Interviewer: An arginine on a helix of our target, a RidA family protein from Actinomycetes, sits among aromatic rings of the starting antibody Fv.

The target sequence is: MARITKVTNAPAPSGRYSHAIVANGLIFCAGQGSKDPDTWVEAGLDLDEDGTIVGYDIRVQARGCFRNLSSVLASAGAGLDDVVEVNVYLVDMNDFAAMNEVFAEVFPDVQPVRTTIGVAGLPGRNFIEIRAVAVAPKPGEEQR

The starting antibody is: VH: EVKLVESGGDLVKPGGSLKLSCAASGFTFSSFKMSWVRQTPDKRLEWVATINSEGDDTYYPDSVKGRFTISRDNAKNTLYLQIDSLKSEDTAIYFCARFNYWLDKVYWGQGTSVTVSS VL: DIVMTQSPATLSVTPGDRVSLSCRASQTIVFFVHWYQQKSHESPRLLIKFASERASGIPSRFSGSGSGSDFTLSINSVEPEDVGVYYCQNDYQNSYTFGGGTKLEIK

Modelled complex:
């Protein structure tokens, strides 16, 4: 079992958890929101002058989630093509179709199993969060 | 104002070595990954090295791996590139760069010239 | 290494023309590709990020499309100031390779 707690180009954990754990040939990734790892700002927000959210672009947020997930997978020697399971959490299920368009961009050939559910809220200013499981590379096959 | 200033370029013979420096200011240097990119005389851009914000992970293309070493000193806000076993194809202008595509801008220095000639 | 192949090498056009510049990756890079413009004696300028998102301050005549391994930069009405070299750059999994560039010229 290997713990991944430091990842280039993914946000640091906001609590006492790992970015990923490699166990039994699988990579268990922590949930990822859309936060920029350098600035700590969530993607795709429309804010008024008081900092109140007046809108958001779920496609931009979803891409942000996959950007962060891709960085976590790279730290384990894997890529998005190695993903076998994705959990999608949406604050508003009306965003499902737009999220699904981004999902198709990420997985045009690899079709991981998926669950999508509506949730009452997510940490930070996220309207989507994504969690994945991937196949770990065999020892000596890390070419990423 | 983000500012990146490279130095250390010179004329060297094949097989020689140089150490390039990049002085950074106008941003929190220790928070960002940094890169070196070179532009060859035929105007091709070539990525040559990237280092994470803490300085403990480095990435190189195959063409320079084993000959080039990127490093940083976060206390001095300085990025370095050690270039060894120089070949004629290493002749280029070397740029220090900050790539963060979440932000609207990427930043480049003005470059330092390295010429490898017998 | 992920190899980025750009075509054509040179494109000669008349102002007002619609043009498309091609960039192909040697493997899927999803949408992790960026486009730069370099004018004579200047640093490269970011045009498009993540395949299709226009960078701040970039005119609407520039657009990007594609996903996977085939990407296109389009200019829907070329202006004289668009002369320069255009590069794509991979940004997948800590690899940052550039394409060979497409030189845009005015006839």

How should we read that site?

Designer: That is target Arg67, met by heavy Trp102, light Phe32 and light Phe50. Numbering runs sequentially along each chain. Antibody residues are marked heavy or light, and the others are the target's. Every structure, gain, loss and neutral effect here is a computational estimate, not a measurement. Each mutant is compared with the parent sequence, the best design so far.

Interviewer: For heavy W102L, in CDR-H3, which way does binding move?

Designer: Predicted binding deteriorates. The tryptophan rests against target Asp36, Pro37, Ala43 and Arg67, while the leucine mutant cannot be placed reliably. At this stage the interface may depend on that broad ring.

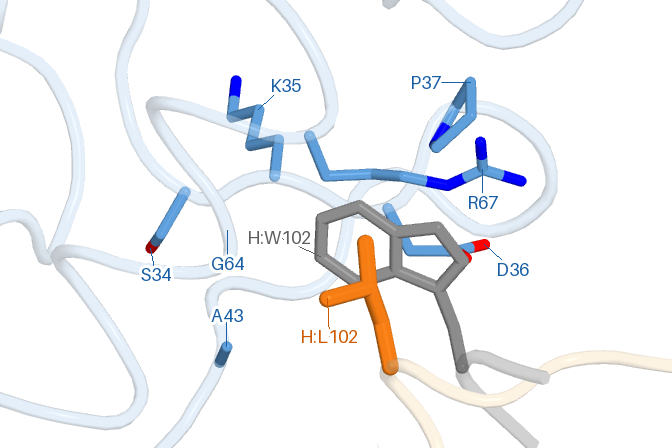
Heavy W102L, with the old side chain gray, the new one orange and target residues, including Asp36, Pro37 and Arg67, blue. Only one of the repeated predictions is pictured each time, with dashes for its possible hydrogen bonds; the discussion ignores those that don't recur across predictions.

Interviewer: Does heavy K33N, in CDR-H1, bind more tightly than the parent sequence?

Designer: No, modelled binding is weaker. Lysine lies against target Asn9, whereas the shorter asparagine meets Thr8. A hydrogen bond appears between light Ser52 and Arg63, but apparently does not compensate.

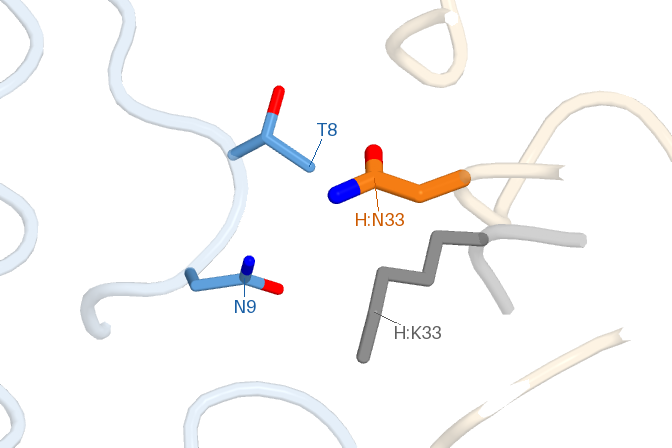
Heavy K33N beside target Thr8 and Asn9.

Interviewer: How does heavy K33R/L103F alter recognition of the target?

Designer: Recognition is predicted to worsen. In the parent, heavy Lys33 touches Asn9 and heavy Leu103, in CDR-H3, touches Thr39. Both replacements add bulk, but with no dependable model of the complex, neither can be singled out.

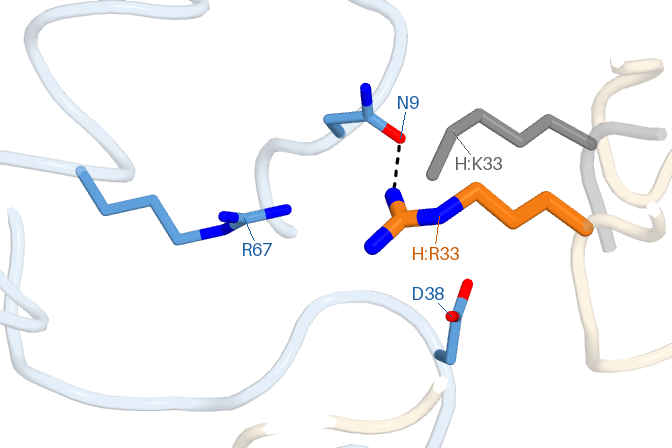
Heavy K33R with target Asn9, Asp38 and Arg67.

Interviewer: What is the direction of any change for heavy K105Q/light S52D?

Designer: Computed binding improves, and this becomes the parent sequence. In CDR-L2, light Ser52 only grazes Arg63; aspartate forms a salt bridge with it, despite the nearby negative charge of Glu105. Light Phe50 also gains a backbone hydrogen bond to Arg63. Heavy position 105 has no lasting contact either way, though losing a positive charge could matter. The replacements cannot be credited separately.

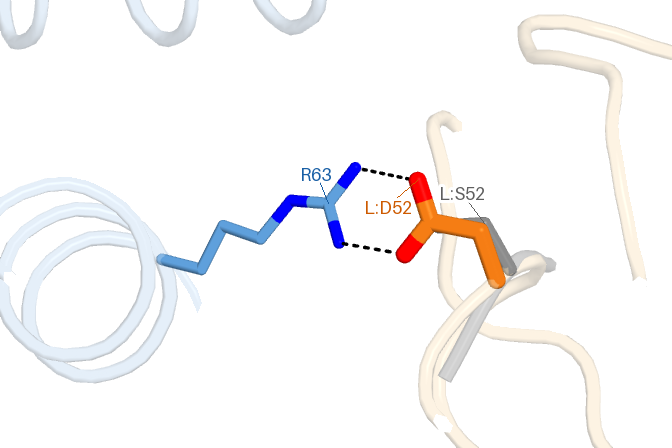
Light S52D beside target Arg63.

Interviewer: Is light D52T/Y92F a tighter binder?

Designer: No, binding is predicted to be far weaker. Threonine lacks the charge for the Arg63 salt bridge, and phenylalanine lacks the hydroxyl with which light Tyr92, in CDR-L3, presumably makes its hydrogen bond to the Leu80 backbone. The mutant's placement is uncertain, and either loss might be responsible.

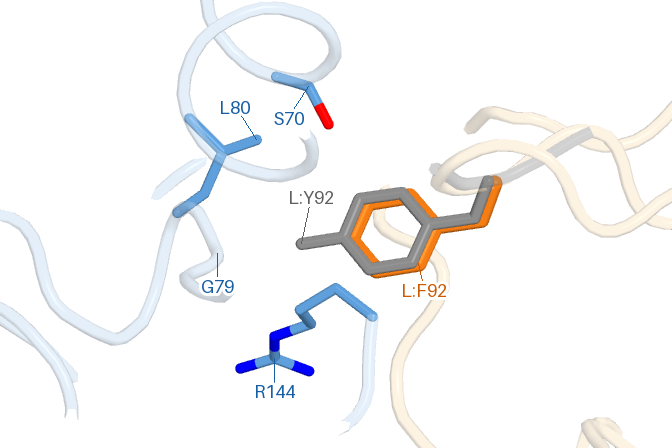
Light Y92F with target Ser70, Gly79, Leu80 and Arg144.

Interviewer: What does heavy L103S do to recognition?

Designer: Modelled recognition improves, so the serine is carried forward. Leucine leans on Thr39, while serine just brushes Asp36 and Thr39. Those contacts hardly explain the gain, although a small polar side chain may suit this acidic loop better than a hydrophobic one.

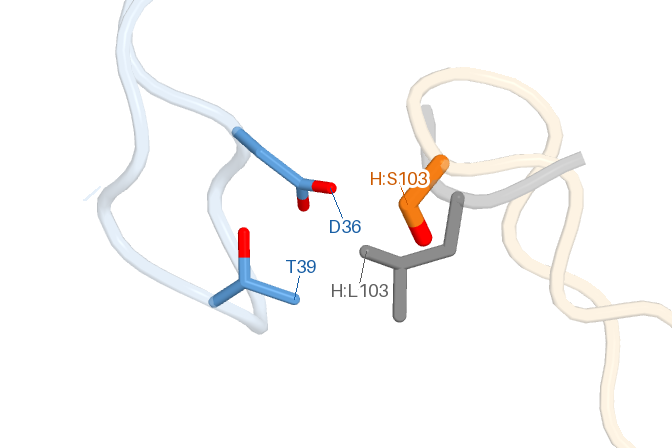
Heavy L103S near target Asp36 and Thr39.

Interviewer: Which way does heavy N100Q/light D91G take binding?

Designer: Predicted binding deteriorates sharply. Heavy Asn100, in CDR-H3, hydrogen-bonds to Asp36 and Asp38; the longer glutamine engages only Asp38. In CDR-L3, glycine removes the salt bridge from light Asp91 to Arg67. Leaving that arginine without its charged partner is plausibly costly, but the effects are not separated.

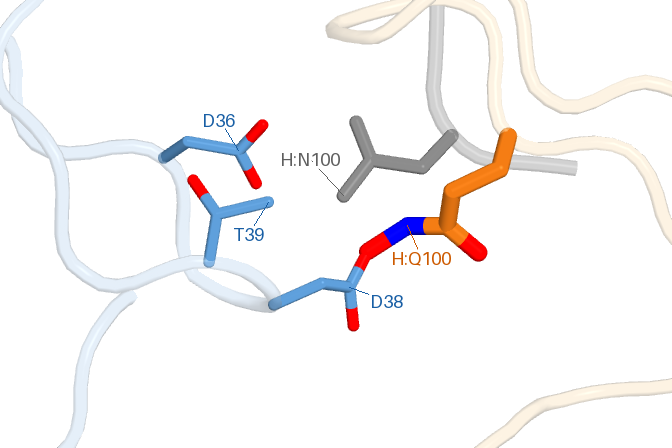
Heavy N100Q with target Asp36, Asp38 and Thr39.

Interviewer: Does light E53I, in CDR-L2, bind more tightly?

Designer: No, computed binding is much weaker. Glutamate's salt bridge with Arg63 gives way to a hydrophobic contact with Val60. Light Phe31 gains contact with Val106, but heavy Trp102 loses Pro37 and Asn68. Charge pairing seems worth more here than nonpolar surface.

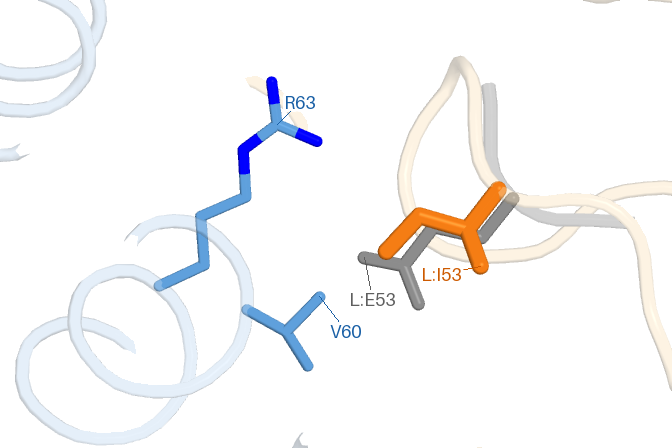
Light E53I beside target Val60 and Arg63.

Interviewer: How does light F50Y affect recognition?

Designer: Predicted recognition is essentially unchanged, and the parent keeps phenylalanine. Either residue lies against Arg67 and makes the backbone hydrogen bond to Arg63. The added hydroxyl finds no evident partner.

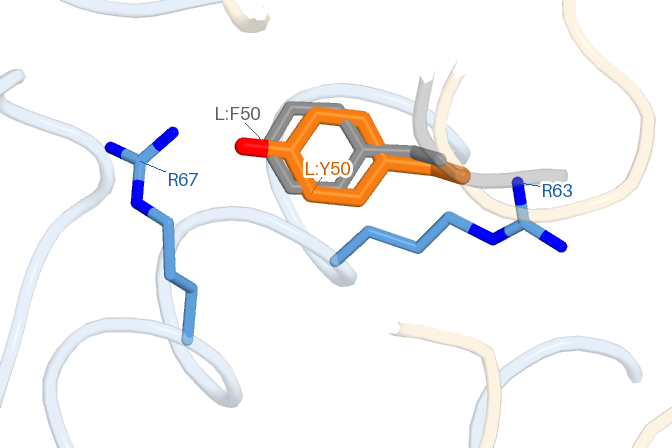
Light F50Y with target Arg63 and Arg67.

Interviewer: For light N94P, in CDR-L3, does binding shift in either direction?

Designer: It deteriorates in the prediction. Asparagine hydrogen-bonds to target Asn9, while proline makes no sustained contact. Heavy Lys33 also loses its bond to Asn9, heavy Asn52 its contact with Thr8, and light Gln93 its bond to the Ala78 backbone, although light Phe31 gains Val106. Proline's rigidity may be disturbing the surrounding fit.

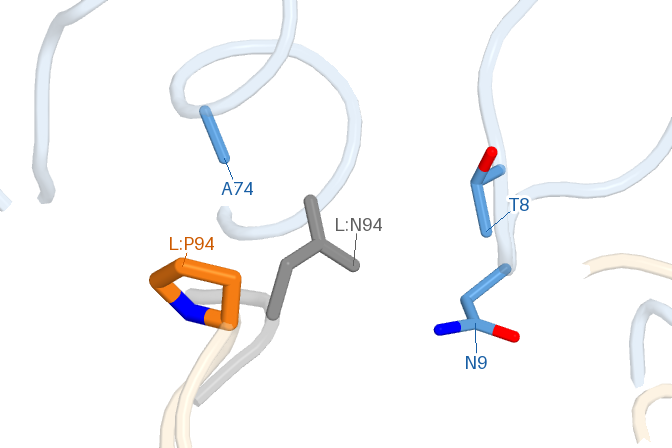
Light N94P near target Thr8, Asn9 and Ala74.

Interviewer: On the current parent sequence, does heavy W102L bind more tightly?

Designer: Yes, it is now predicted to bind more tightly, and it is kept. Tryptophan spans Ser34 through Pro37, plus Gly64, Arg67 and Asn68; leucine touches just Asp36 and Arg67. However, heavy Asn100 settles against Asp36 and Thr39, and heavy Lys33 trades its Asn9 hydrogen bond for a backbone one to Asp38.

The same replacement was unfavorable before heavy L103S, heavy K105Q and light S52D arrived. Perhaps these hold the complex well enough for a smaller residue to let its neighbors approach the target.

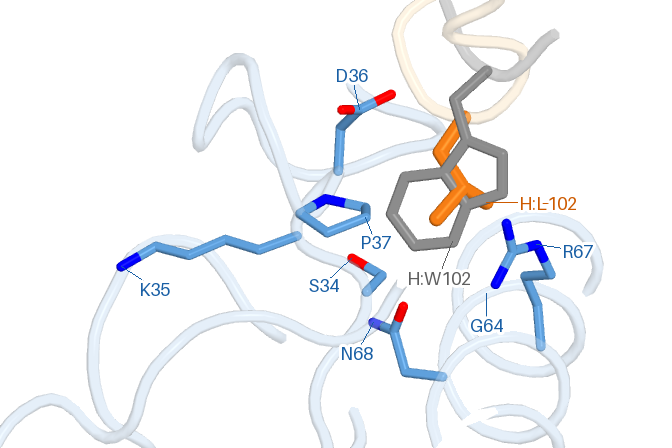
Heavy W102L with target Ser34 through Pro37, Gly64, Arg67 and Asn68.

Interviewer: How does heavy N100S/light D52S change recognition?

Designer: Computed recognition improves, giving a new parent sequence. Heavy Ser100 keeps the hydrogen bond to Asp38 but gives up Asp36 and Thr39, while heavy Leu102 gains a backbone hydrogen bond to Asp36 and contact with Gly64. Light position 52, back to serine, exchanges salt bridges with Arg59 and Arg63 for a hydrogen bond to Arg63, and no longer puts a negative charge near Glu105.

Light Phe31 also reaches Val102, while heavy Ser103 loses Val41 and light Phe50 its Arg63 bond. Better loop seating or less repulsion could each explain the gain.

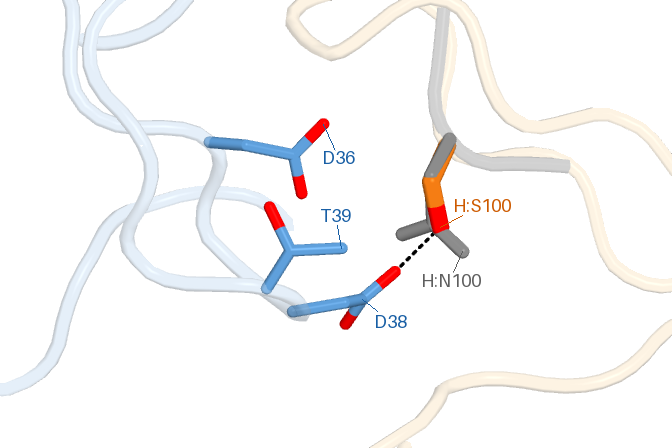
Heavy N100S beside target Asp36, Asp38 and Thr39.

Interviewer: Where does binding go with light F31L/D91K?

Designer: It is predicted to deteriorate greatly. Light Phe31, in CDR-L1, covers Arg63, Val102, Glu105 and Val106, and light Asp91 pairs with Arg67. No trustworthy arrangement emerges for the mutant. Lysine could repel Arg67 and leucine could cover less of the helices, but neither is tried alone.

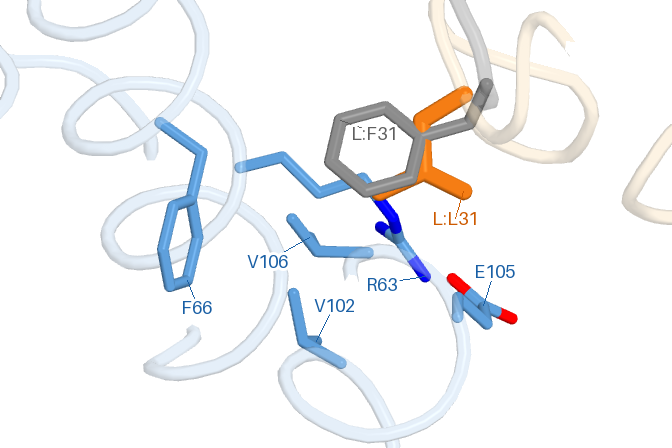
Light F31L, laid onto the parent's pose, with target Arg63, Phe66, Val102, Glu105 and Val106.

Interviewer: Does heavy S100D/Q105S hold the target more tightly?

Designer: No, expected binding is far weaker. Heavy Ser100's hydrogen bond to Asp38 is replaced by a carboxylate close to Asp36 and Asp38. Heavy Leu102 loses its bond to Asp36, heavy Ser103 its close fit there, and light Ser52 its bond to Arg63. Heavy position 105 loses only a faint touch on Thr39, so repulsion is the likelier cause, though it is not isolated.

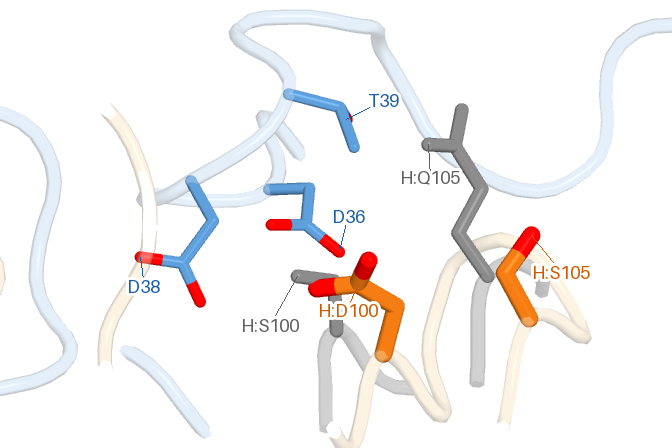
Heavy S100D/Q105S with target Asp36, Asp38 and Thr39.

Interviewer: What happens to recognition with heavy E54D/S103T?

Designer: Modelled recognition is about the same, so the parent stays. In CDR-H2, heavy Asp54 forms a salt bridge with Lys6, which the glutamate scarcely reaches. Heavy Thr103 preserves the hydrogen bonds that serine by now makes to Asp36 and Thr39, but rests on Val41 in place of Thr39, which heavy Gln105 picks up. The new contacts bring no evident net benefit.

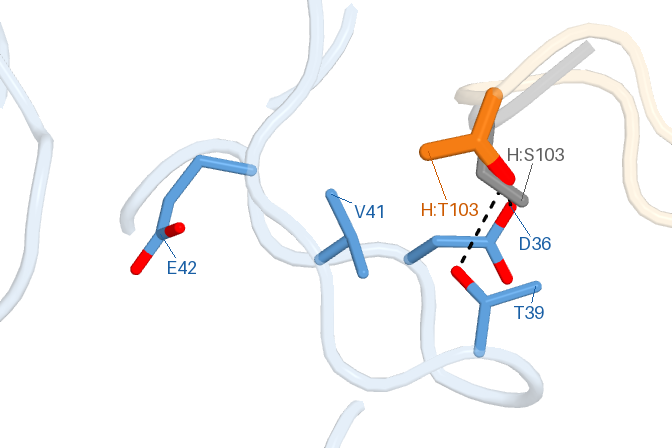
Heavy S103T near target Asp36, Thr39, Val41 and Glu42.

Interviewer: In which direction, if any, does light E53W move binding?

Designer: Computed binding falls steeply. Tryptophan spreads over Asp57, Arg59, Val60 and Arg63 but forfeits the Arg63 salt bridge. Light Phe50 regains its backbone bond, while heavy Leu102 loses Arg67. As with isoleucine, hydrophobic contact appears a poor substitute for the charge.

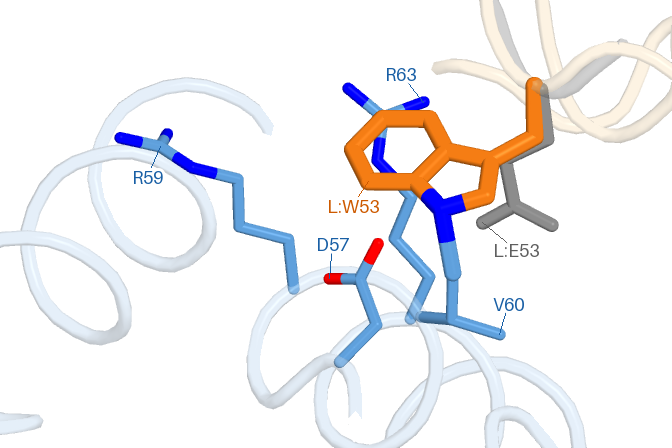
Light E53W with target Asp57, Arg59, Val60 and Arg63.

Interviewer: Does heavy L102F bind more tightly than the parent?

Designer: No, predicted binding is much weaker. Phenylalanine adds contact with Ser34 and Lys35 but loses the backbone hydrogen bond to Asp36. Heavy Ser103 no longer nestles against Asp36 and Thr39, and light Ser52 loses its Arg63 bond. In this setting, a ring probably keeps CDR-H3 from seating closely.

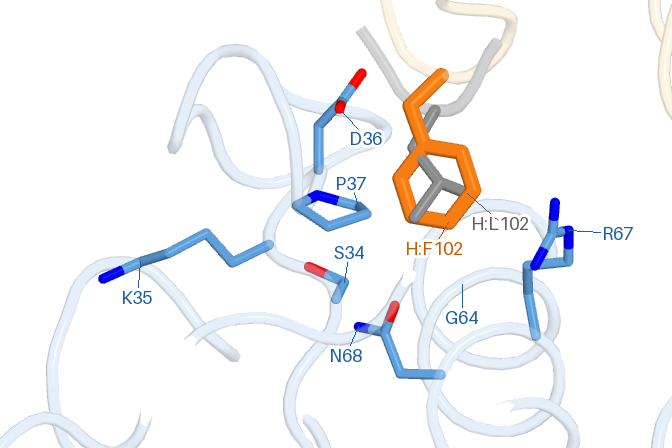
Heavy L102F with target Ser34 through Pro37, Gly64, Arg67 and Asn68.

Interviewer: Which design comes out best overall?

Designer: Heavy N100S/W102L/L103S/K105Q, with the light chain back at its starting sequence. It is predicted to bind far better than the starting antibody, and its interface is modelled with confidence.

Its sequence is: VH: EVKLVESGGDLVKPGGSLKLSCAASGFTFSSFKMSWVRQTPDKRLEWVATINSEGDDTYYPDSVKGRFTISRDNAKNTLYLQIDSLKSEDTAIYFCARFSYLSDQVYWGQGTSVTVSS VL: DIVMTQSPATLSVTPGDRVSLSCRASQTIVFFVHWYQQKSHESPRLLIKFASERASGIPSRFSGSGSGSDFTLSINSVEPEDVGVYYCQNDYQNSYTFGGGTKLEIK

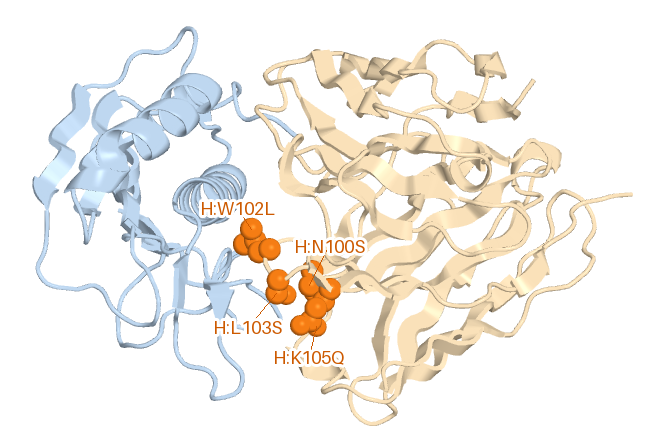
The final complex, with the target pale blue, the antibody pale orange and side chains that differ from the start as orange spheres.

Interviewer: What does this target want from a binder?

Designer: At the target's helical arginines, the predictions favor acids flanked by aromatic rings: light Glu53 and light Phe31 at Arg63, and light Asp91, light Phe32 and light Phe50 at Arg67. Tyrosine serves about equally at light position 50.

At the acidic loop around Asp36 and Asp38, they favor small, neutral hydrogen-bonding residues, as in heavy Ser100 and heavy Ser103. Leucine is preferred at heavy position 102, but only after other replacements are in place. Heavy Lys33 and light Asn94 are worth keeping for their bonds to Asn9.

They argue against hydrophobic residues at light position 53, proline at light position 94 and a ring at heavy position 102 in the remodelled loop. Less certainly, because the evidence comes from paired replacements, they also disfavor an acid at heavy position 100 and losing the acid at light position 91.